Nanobody design against a Sphingopyxis TonB C-terminal domain-containing protein

Target sequence: MKSGAILMAGMLALMATPGAAQSLAQAPVPKGIPNTWIDIMGAPQEMQDRLIGQRRDIRFTLAVGATGRPTGCTHNGSDALGRDVGALTCEQAMRRARFTPAADAAGNPVAGQWSGRAVWCYGDSCLHR

Starting nanobody (VHH) sequence: QVQLQESGGGLVQAGGSLRLSCAASGSVSSISAVDWDRQAPGKQRELVATITKGGIIKYADSVKGRFTISRDNAKNTVYLQMNSLKPEDTAVYYCNAIEIVSKFFGWYYWGQGTQVTVSS

The site on this TonB C-terminal domain-containing protein, from an unclassified Sphingopyxis, centres on the target strand from W114 to W120. Around it lie a largely nonpolar patch (P34, I38, I40), several arginines (R55, R117, R129) and the tail that follows C121. In the starting design, the binder's CDR3 pairs with the strand through backbone hydrogen bonds. Numbering is sequential along each chain and follows no antibody scheme.

Every structure and binding outcome here comes from computation, not measurement. Each variant is made from, and compared with, the best design so far, called the template.

1. D35Q and K103V edit the binder's CDR1 and CDR3, where D35 forms a salt bridge with target R129 and K103 rests against target Y122. The variant is a poorer predicted binder than the template. It has no dependable pose; losing either interaction could be responsible, and the paired edits cannot be separated.

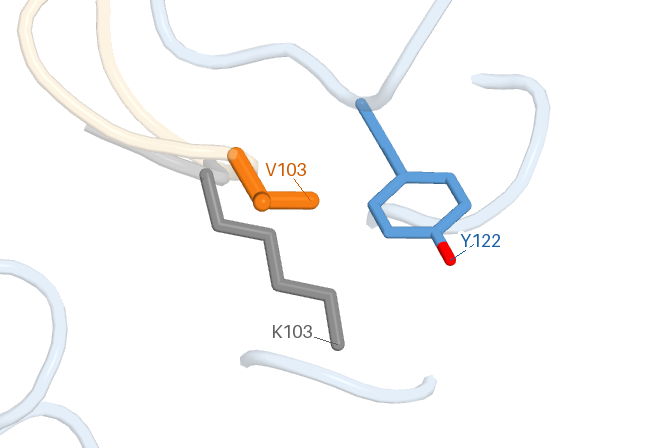
K103V beside target Y122, with the old side chain in gray, the new one in orange and the target in blue. Dashes in these pictures mark polar contacts in a single prediction; the text goes by what most predictions agree on, which may be fewer bonds.

2. G106Y puts a large ring on a CDR3 glycine whose backbone hydrogen bonds to that of target V119. Binding is predicted to be weaker, and the template stays. The binder cannot be placed reliably, possibly because a side chain here crowds the pairing with the strand.

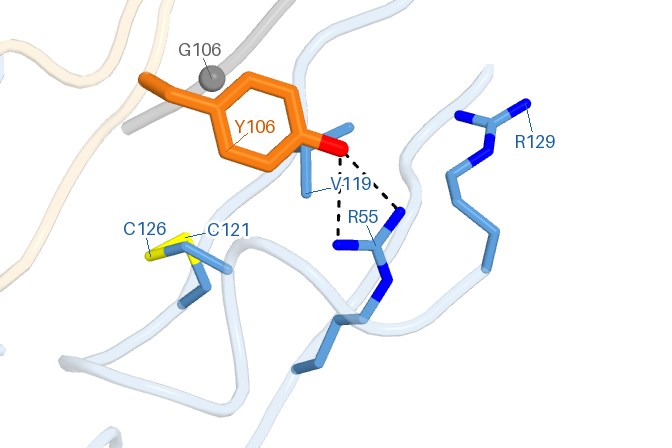
G106Y with target R55, V119, C121, C126 and R129.

3. F105L replaces a CDR3 ring that lies against target I38, A118 and W120. This variant is predicted to bind more tightly and becomes the template. Leucine keeps I38 and W120 but gives up A118, while binder I98 gains contact with target V119. A smaller, more flexible nonpolar side chain may let the loop settle more comfortably against the strand.

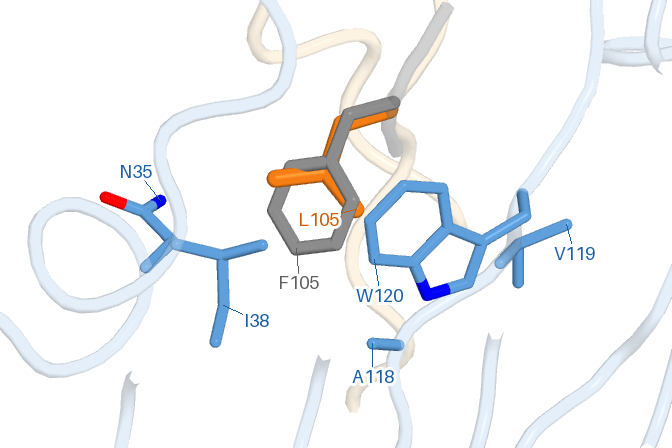
F105L with target N35, I38, A118, V119 and W120.

4. S102L enlarges a CDR3 serine that only grazes target I40. The result is a far poorer predicted binder, and the edit is dropped. No clear pose emerges, and so slight a contact does not explain the loss. A small polar residue may be needed for the loop's shape.

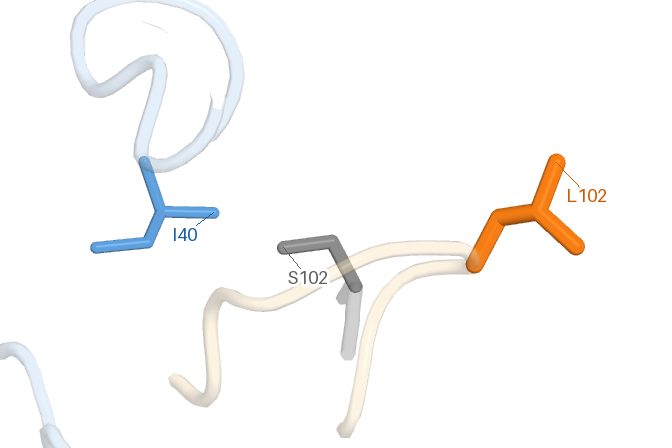
S102L near target I40, overlaid on the template's pose.

5. Y108E makes a CDR3 position acidic. The tyrosine hydrogen bonds to target R55, lies against R117 and V119, and pairs with the backbone of R117. Predicted binding is tighter, so the edit is carried forward. Glutamate keeps the backbone bond and the contact with R117, and forms salt bridges with target R55, R117 and R129. Attraction to these arginines plausibly outweighs the lost V119 contact and the nearby negative charge of target D57.

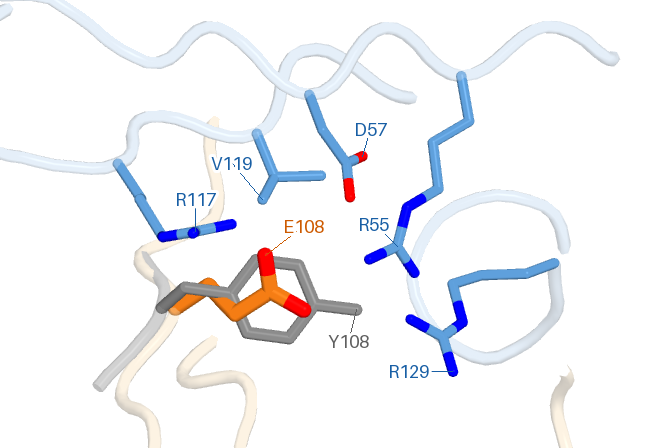
Y108E among target R55, D57, R117, V119 and R129.

6. N96D and I98V alter the start of CDR3, where N96 only brushes target R129 and I98 touches target V119. Predicted binding is essentially unchanged, and the template is kept. D96 makes a salt bridge with R129, and V98 still reaches V119. The bridge may add little because R129 already has acidic partners, or the two edits may offset each other.

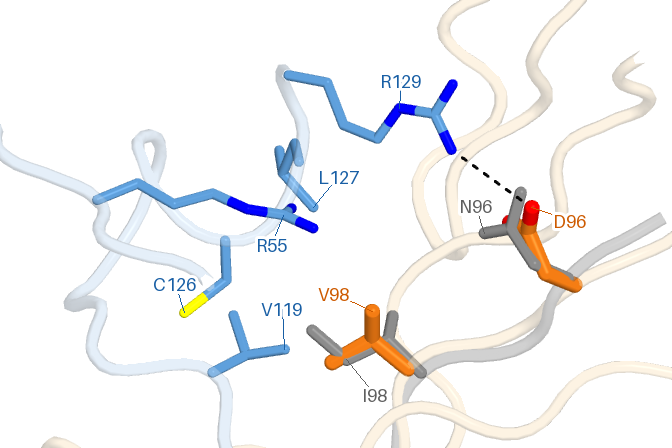
N96D and I98V with target R55, V119, C126, L127 and R129.

7. T52I edits a CDR2 residue touching target L127, while F104N replaces a CDR3 ring that contacts target I40, Q48, L51 and Y122, at a position whose backbone bonds to C121. The variant is predicted to bind far more weakly and is set aside. It has no reliable pose. Losing the ring's broad contact is a likely cause, though T52I may contribute.

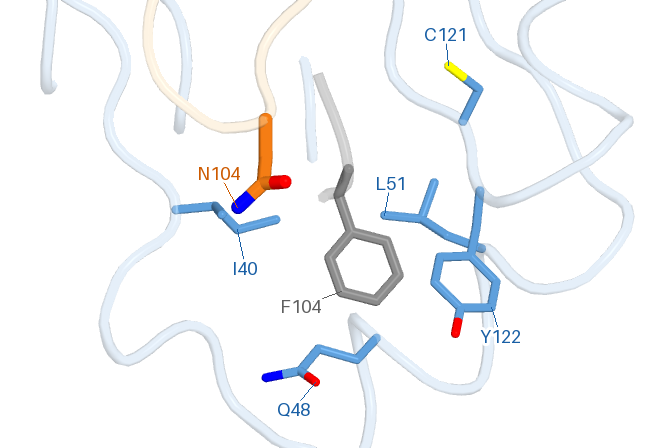
F104N overlaid on the template's pose, with target I40, Q48, L51, C121 and Y122.

8. I98L reshapes the binder side chain next to target V119, and F104Y adds a hydroxyl to the ring lying against target I40, Q48, L51 and Y122. Together they give a better predicted binder, which becomes the template. Y104 keeps those contacts and the backbone bond to target C121. L98 reaches target C126 as well as V119, while binder E108 stops leaning on target R117. The gain may come from leucine's reach or tyrosine's more polar rim; neither edit is tested alone.

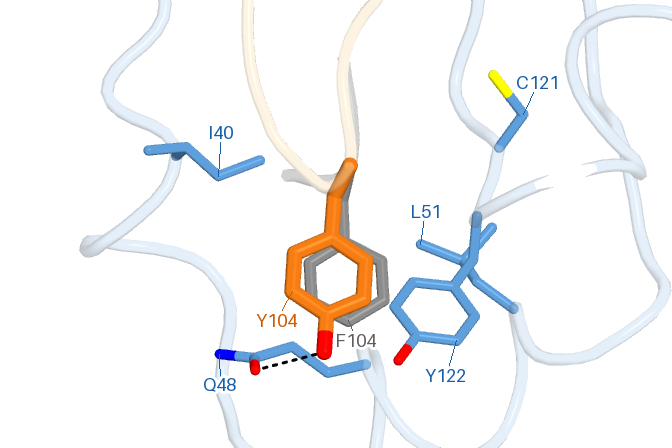
F104Y with target I40, Q48, L51, C121 and Y122.

9. E99T shortens a CDR3 residue that hydrogen bonds to target N35, and L105R puts a charge where leucine meets target I38 and W120. Predicted binding is much weaker, so neither edit is kept. The pose is uncertain. Burying arginine against a nonpolar surface is probably costly, and threonine may be too short to reach N35.

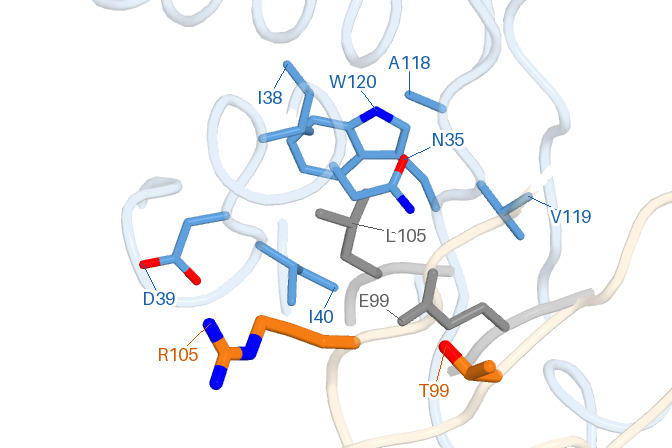
E99T and L105R with target residues including N35, I38 and W120.

10. G106N gives a modest polar side chain to the binder glycine paired with target V119. This is a much poorer predicted binder than the template, with no trustworthy pose. Since tyrosine also sets the design back, the position probably depends on glycine's small size or backbone freedom.

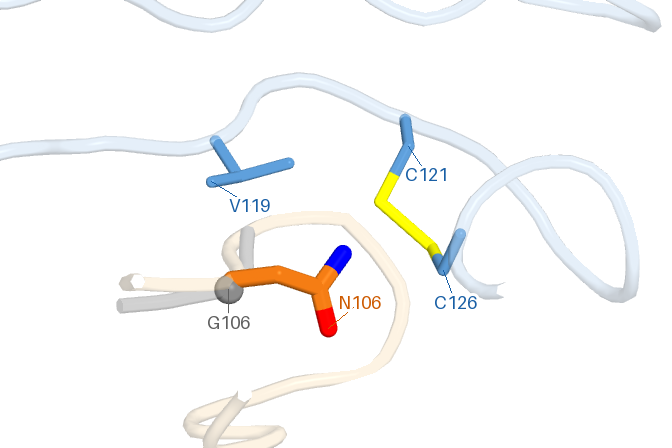
G106N overlaid on the template's pose, near target V119, C121 and C126.

11. L98W adds bulk where the binder touches target V119 and C126, and L105K places lysine at the contact with target I38 and W120. The pair is predicted to bind far more weakly, leaving the template in place. No settled pose is found. A charge at 105 is again suspect, but tryptophan may also be too large for position 98.

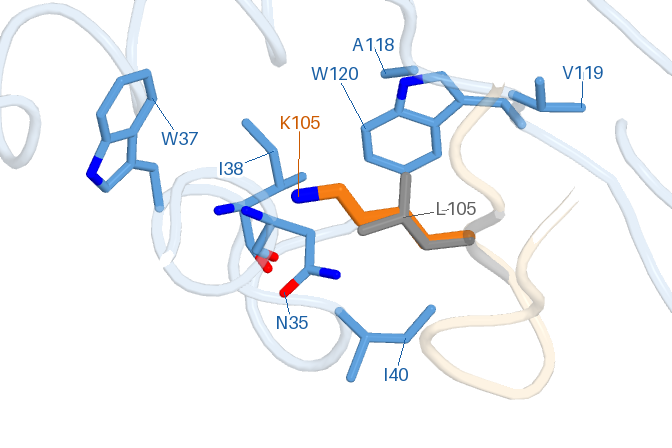
L105K overlaid on the template's pose, with target residues including W37, I38 and W120.

12. K58Y changes a CDR2 residue in marginal contact with target H128, and L105P replaces the leucine against target I38 and W120. A far poorer predicted binder results, and it is discarded. Its placement is unresolved. Proline restricts the backbone and could distort the pairing made by binder residues 104 and 106, although an effect of K58Y cannot be excluded.

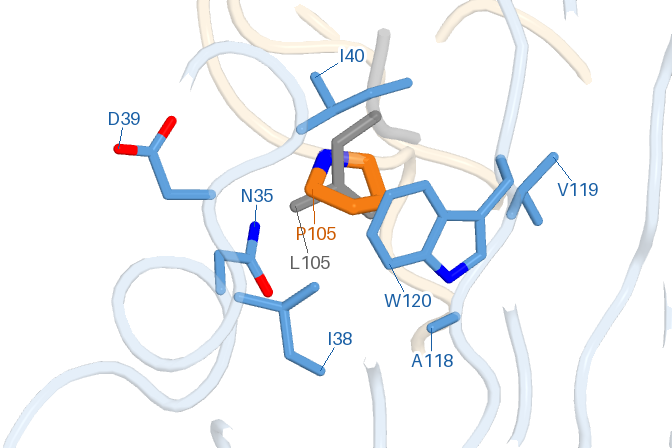
L105P with target residues including I38, A118, V119 and W120.

13. Y104S removes the binder ring beside target I40, Q48, L51 and Y122, while L105I shifts the branch point of the side chain on target I38 and W120. Binding is predicted to be much weaker, and the template stands. The model offers no firm pose. Loss of the ring would fit variant 7, but isoleucine's branching next to the backbone may also matter.

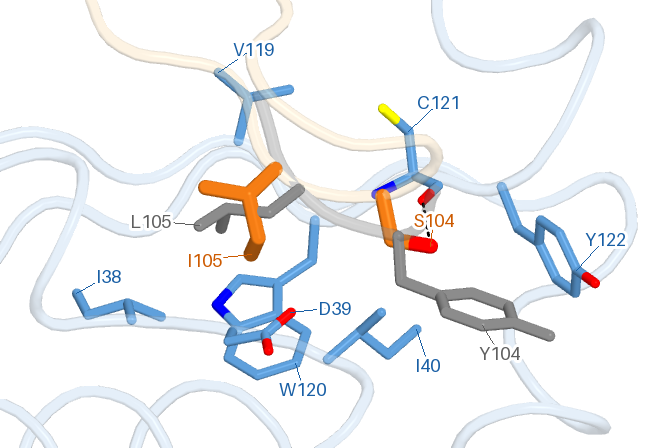
Y104S and L105I with target residues including I38, I40, W120 and Y122.

14. I56S edits a CDR2 residue with no consistent target contact, and E108Y restores the original tyrosine. In this template, E108 has a salt bridge only to target R55, sits near D57 and bonds to the backbone of R117. The variant is predicted to bind more tightly and becomes the template. Y108 keeps the backbone bond, hydrogen bonds to R55 and lies against D57, R117 and V119. Binder K58 gains a hydrogen bond to the backbone of target R129, and binder N96 gains one to R117. Meanwhile, binder L98 leaves target V119 and C126, binder Q1 leaves target I33, and binder R45 nears the like charge of target R59. Because the opposite edit at 108 helps in variant 5, either the preference there depends on the surrounding residues or I56S helps indirectly.

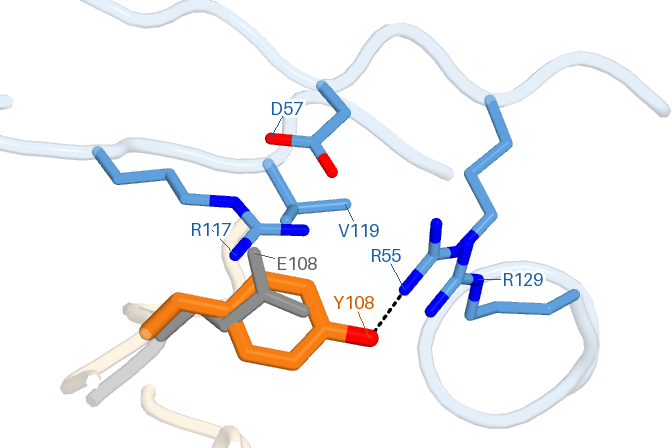
E108Y among target R55, D57, R117, V119 and R129.

15. L105V shortens the binder side chain touching target I38, and Y108L replaces the tyrosine that engages target R55, D57, R117 and V119. This variant is a far poorer predicted binder and is not adopted. It lacks a convincing pose. Valine may fit poorly against I38, and leucine at 108 offers the arginines no polar partner; either could account for the result.

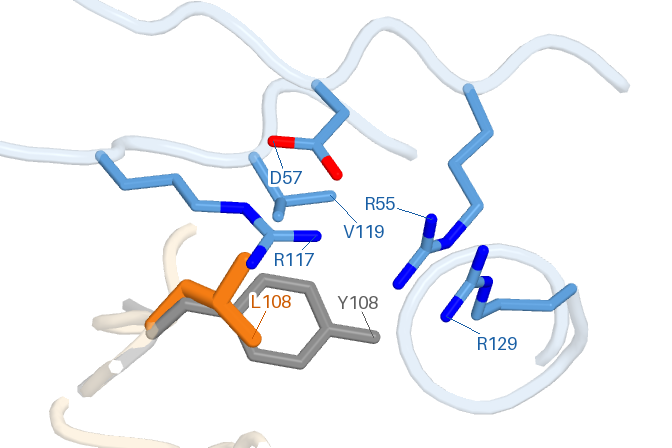
Y108L overlaid on the template's pose, with target R55, D57, R117, V119 and R129.

The best design is variant 14, which differs from the start by I56S, I98L, F104Y and F105L. It is a far better predicted binder than the starting nanobody, and its interface is modelled with confidence.

Final sequence: QVQLQESGGGLVQAGGSLRLSCAASGSVSSISAVDWDRQAPGKQRELVATITKGGSIKYADSVKGRFTISRDNAKNTVYLQMNSLKPEDTAVYYCNALEIVSKYLGWYYWGQGTQVTVSS

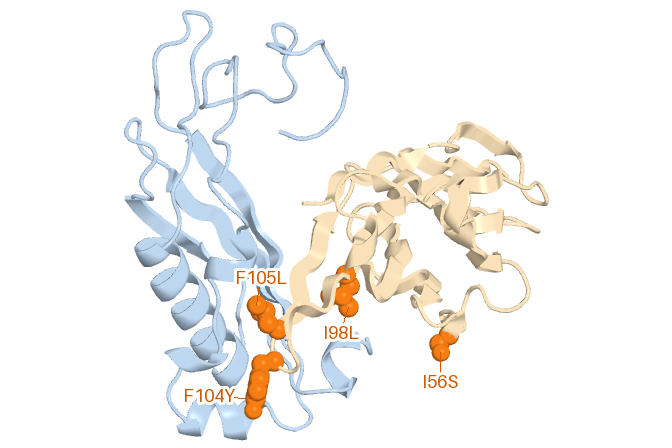
The whole final complex, with the target pale blue, the binder pale orange and side chains that differ from the start as orange spheres.

The predictions favor a CDR3 that runs along the target strand, with the backbones of binder residues 104, 106 and 108 bonded to target C121, V119 and R117. They favor an aromatic ring at 104 against target I40 and Y122, leucine at 105 against target I38, glycine at 106, and tyrosine or glutamate at 108 as a partner for target R55. Around this core, binder W107 covers target P34, I38, F60 and A118, binder W110 lies along target S115 to R117, binder E99 bonds to target N35, and binder D35 and D37 pair with target R129. These supporting contacts appear in the final model, but none is tested on its own.

The clearest things to avoid, each shown by single edits, are a side chain at 106 and leucine in place of S102. On the less direct evidence of paired edits, the predictions also disfavor a small polar residue at 104, leucine at 108, and a positive charge, proline or beta-branched residue at 105.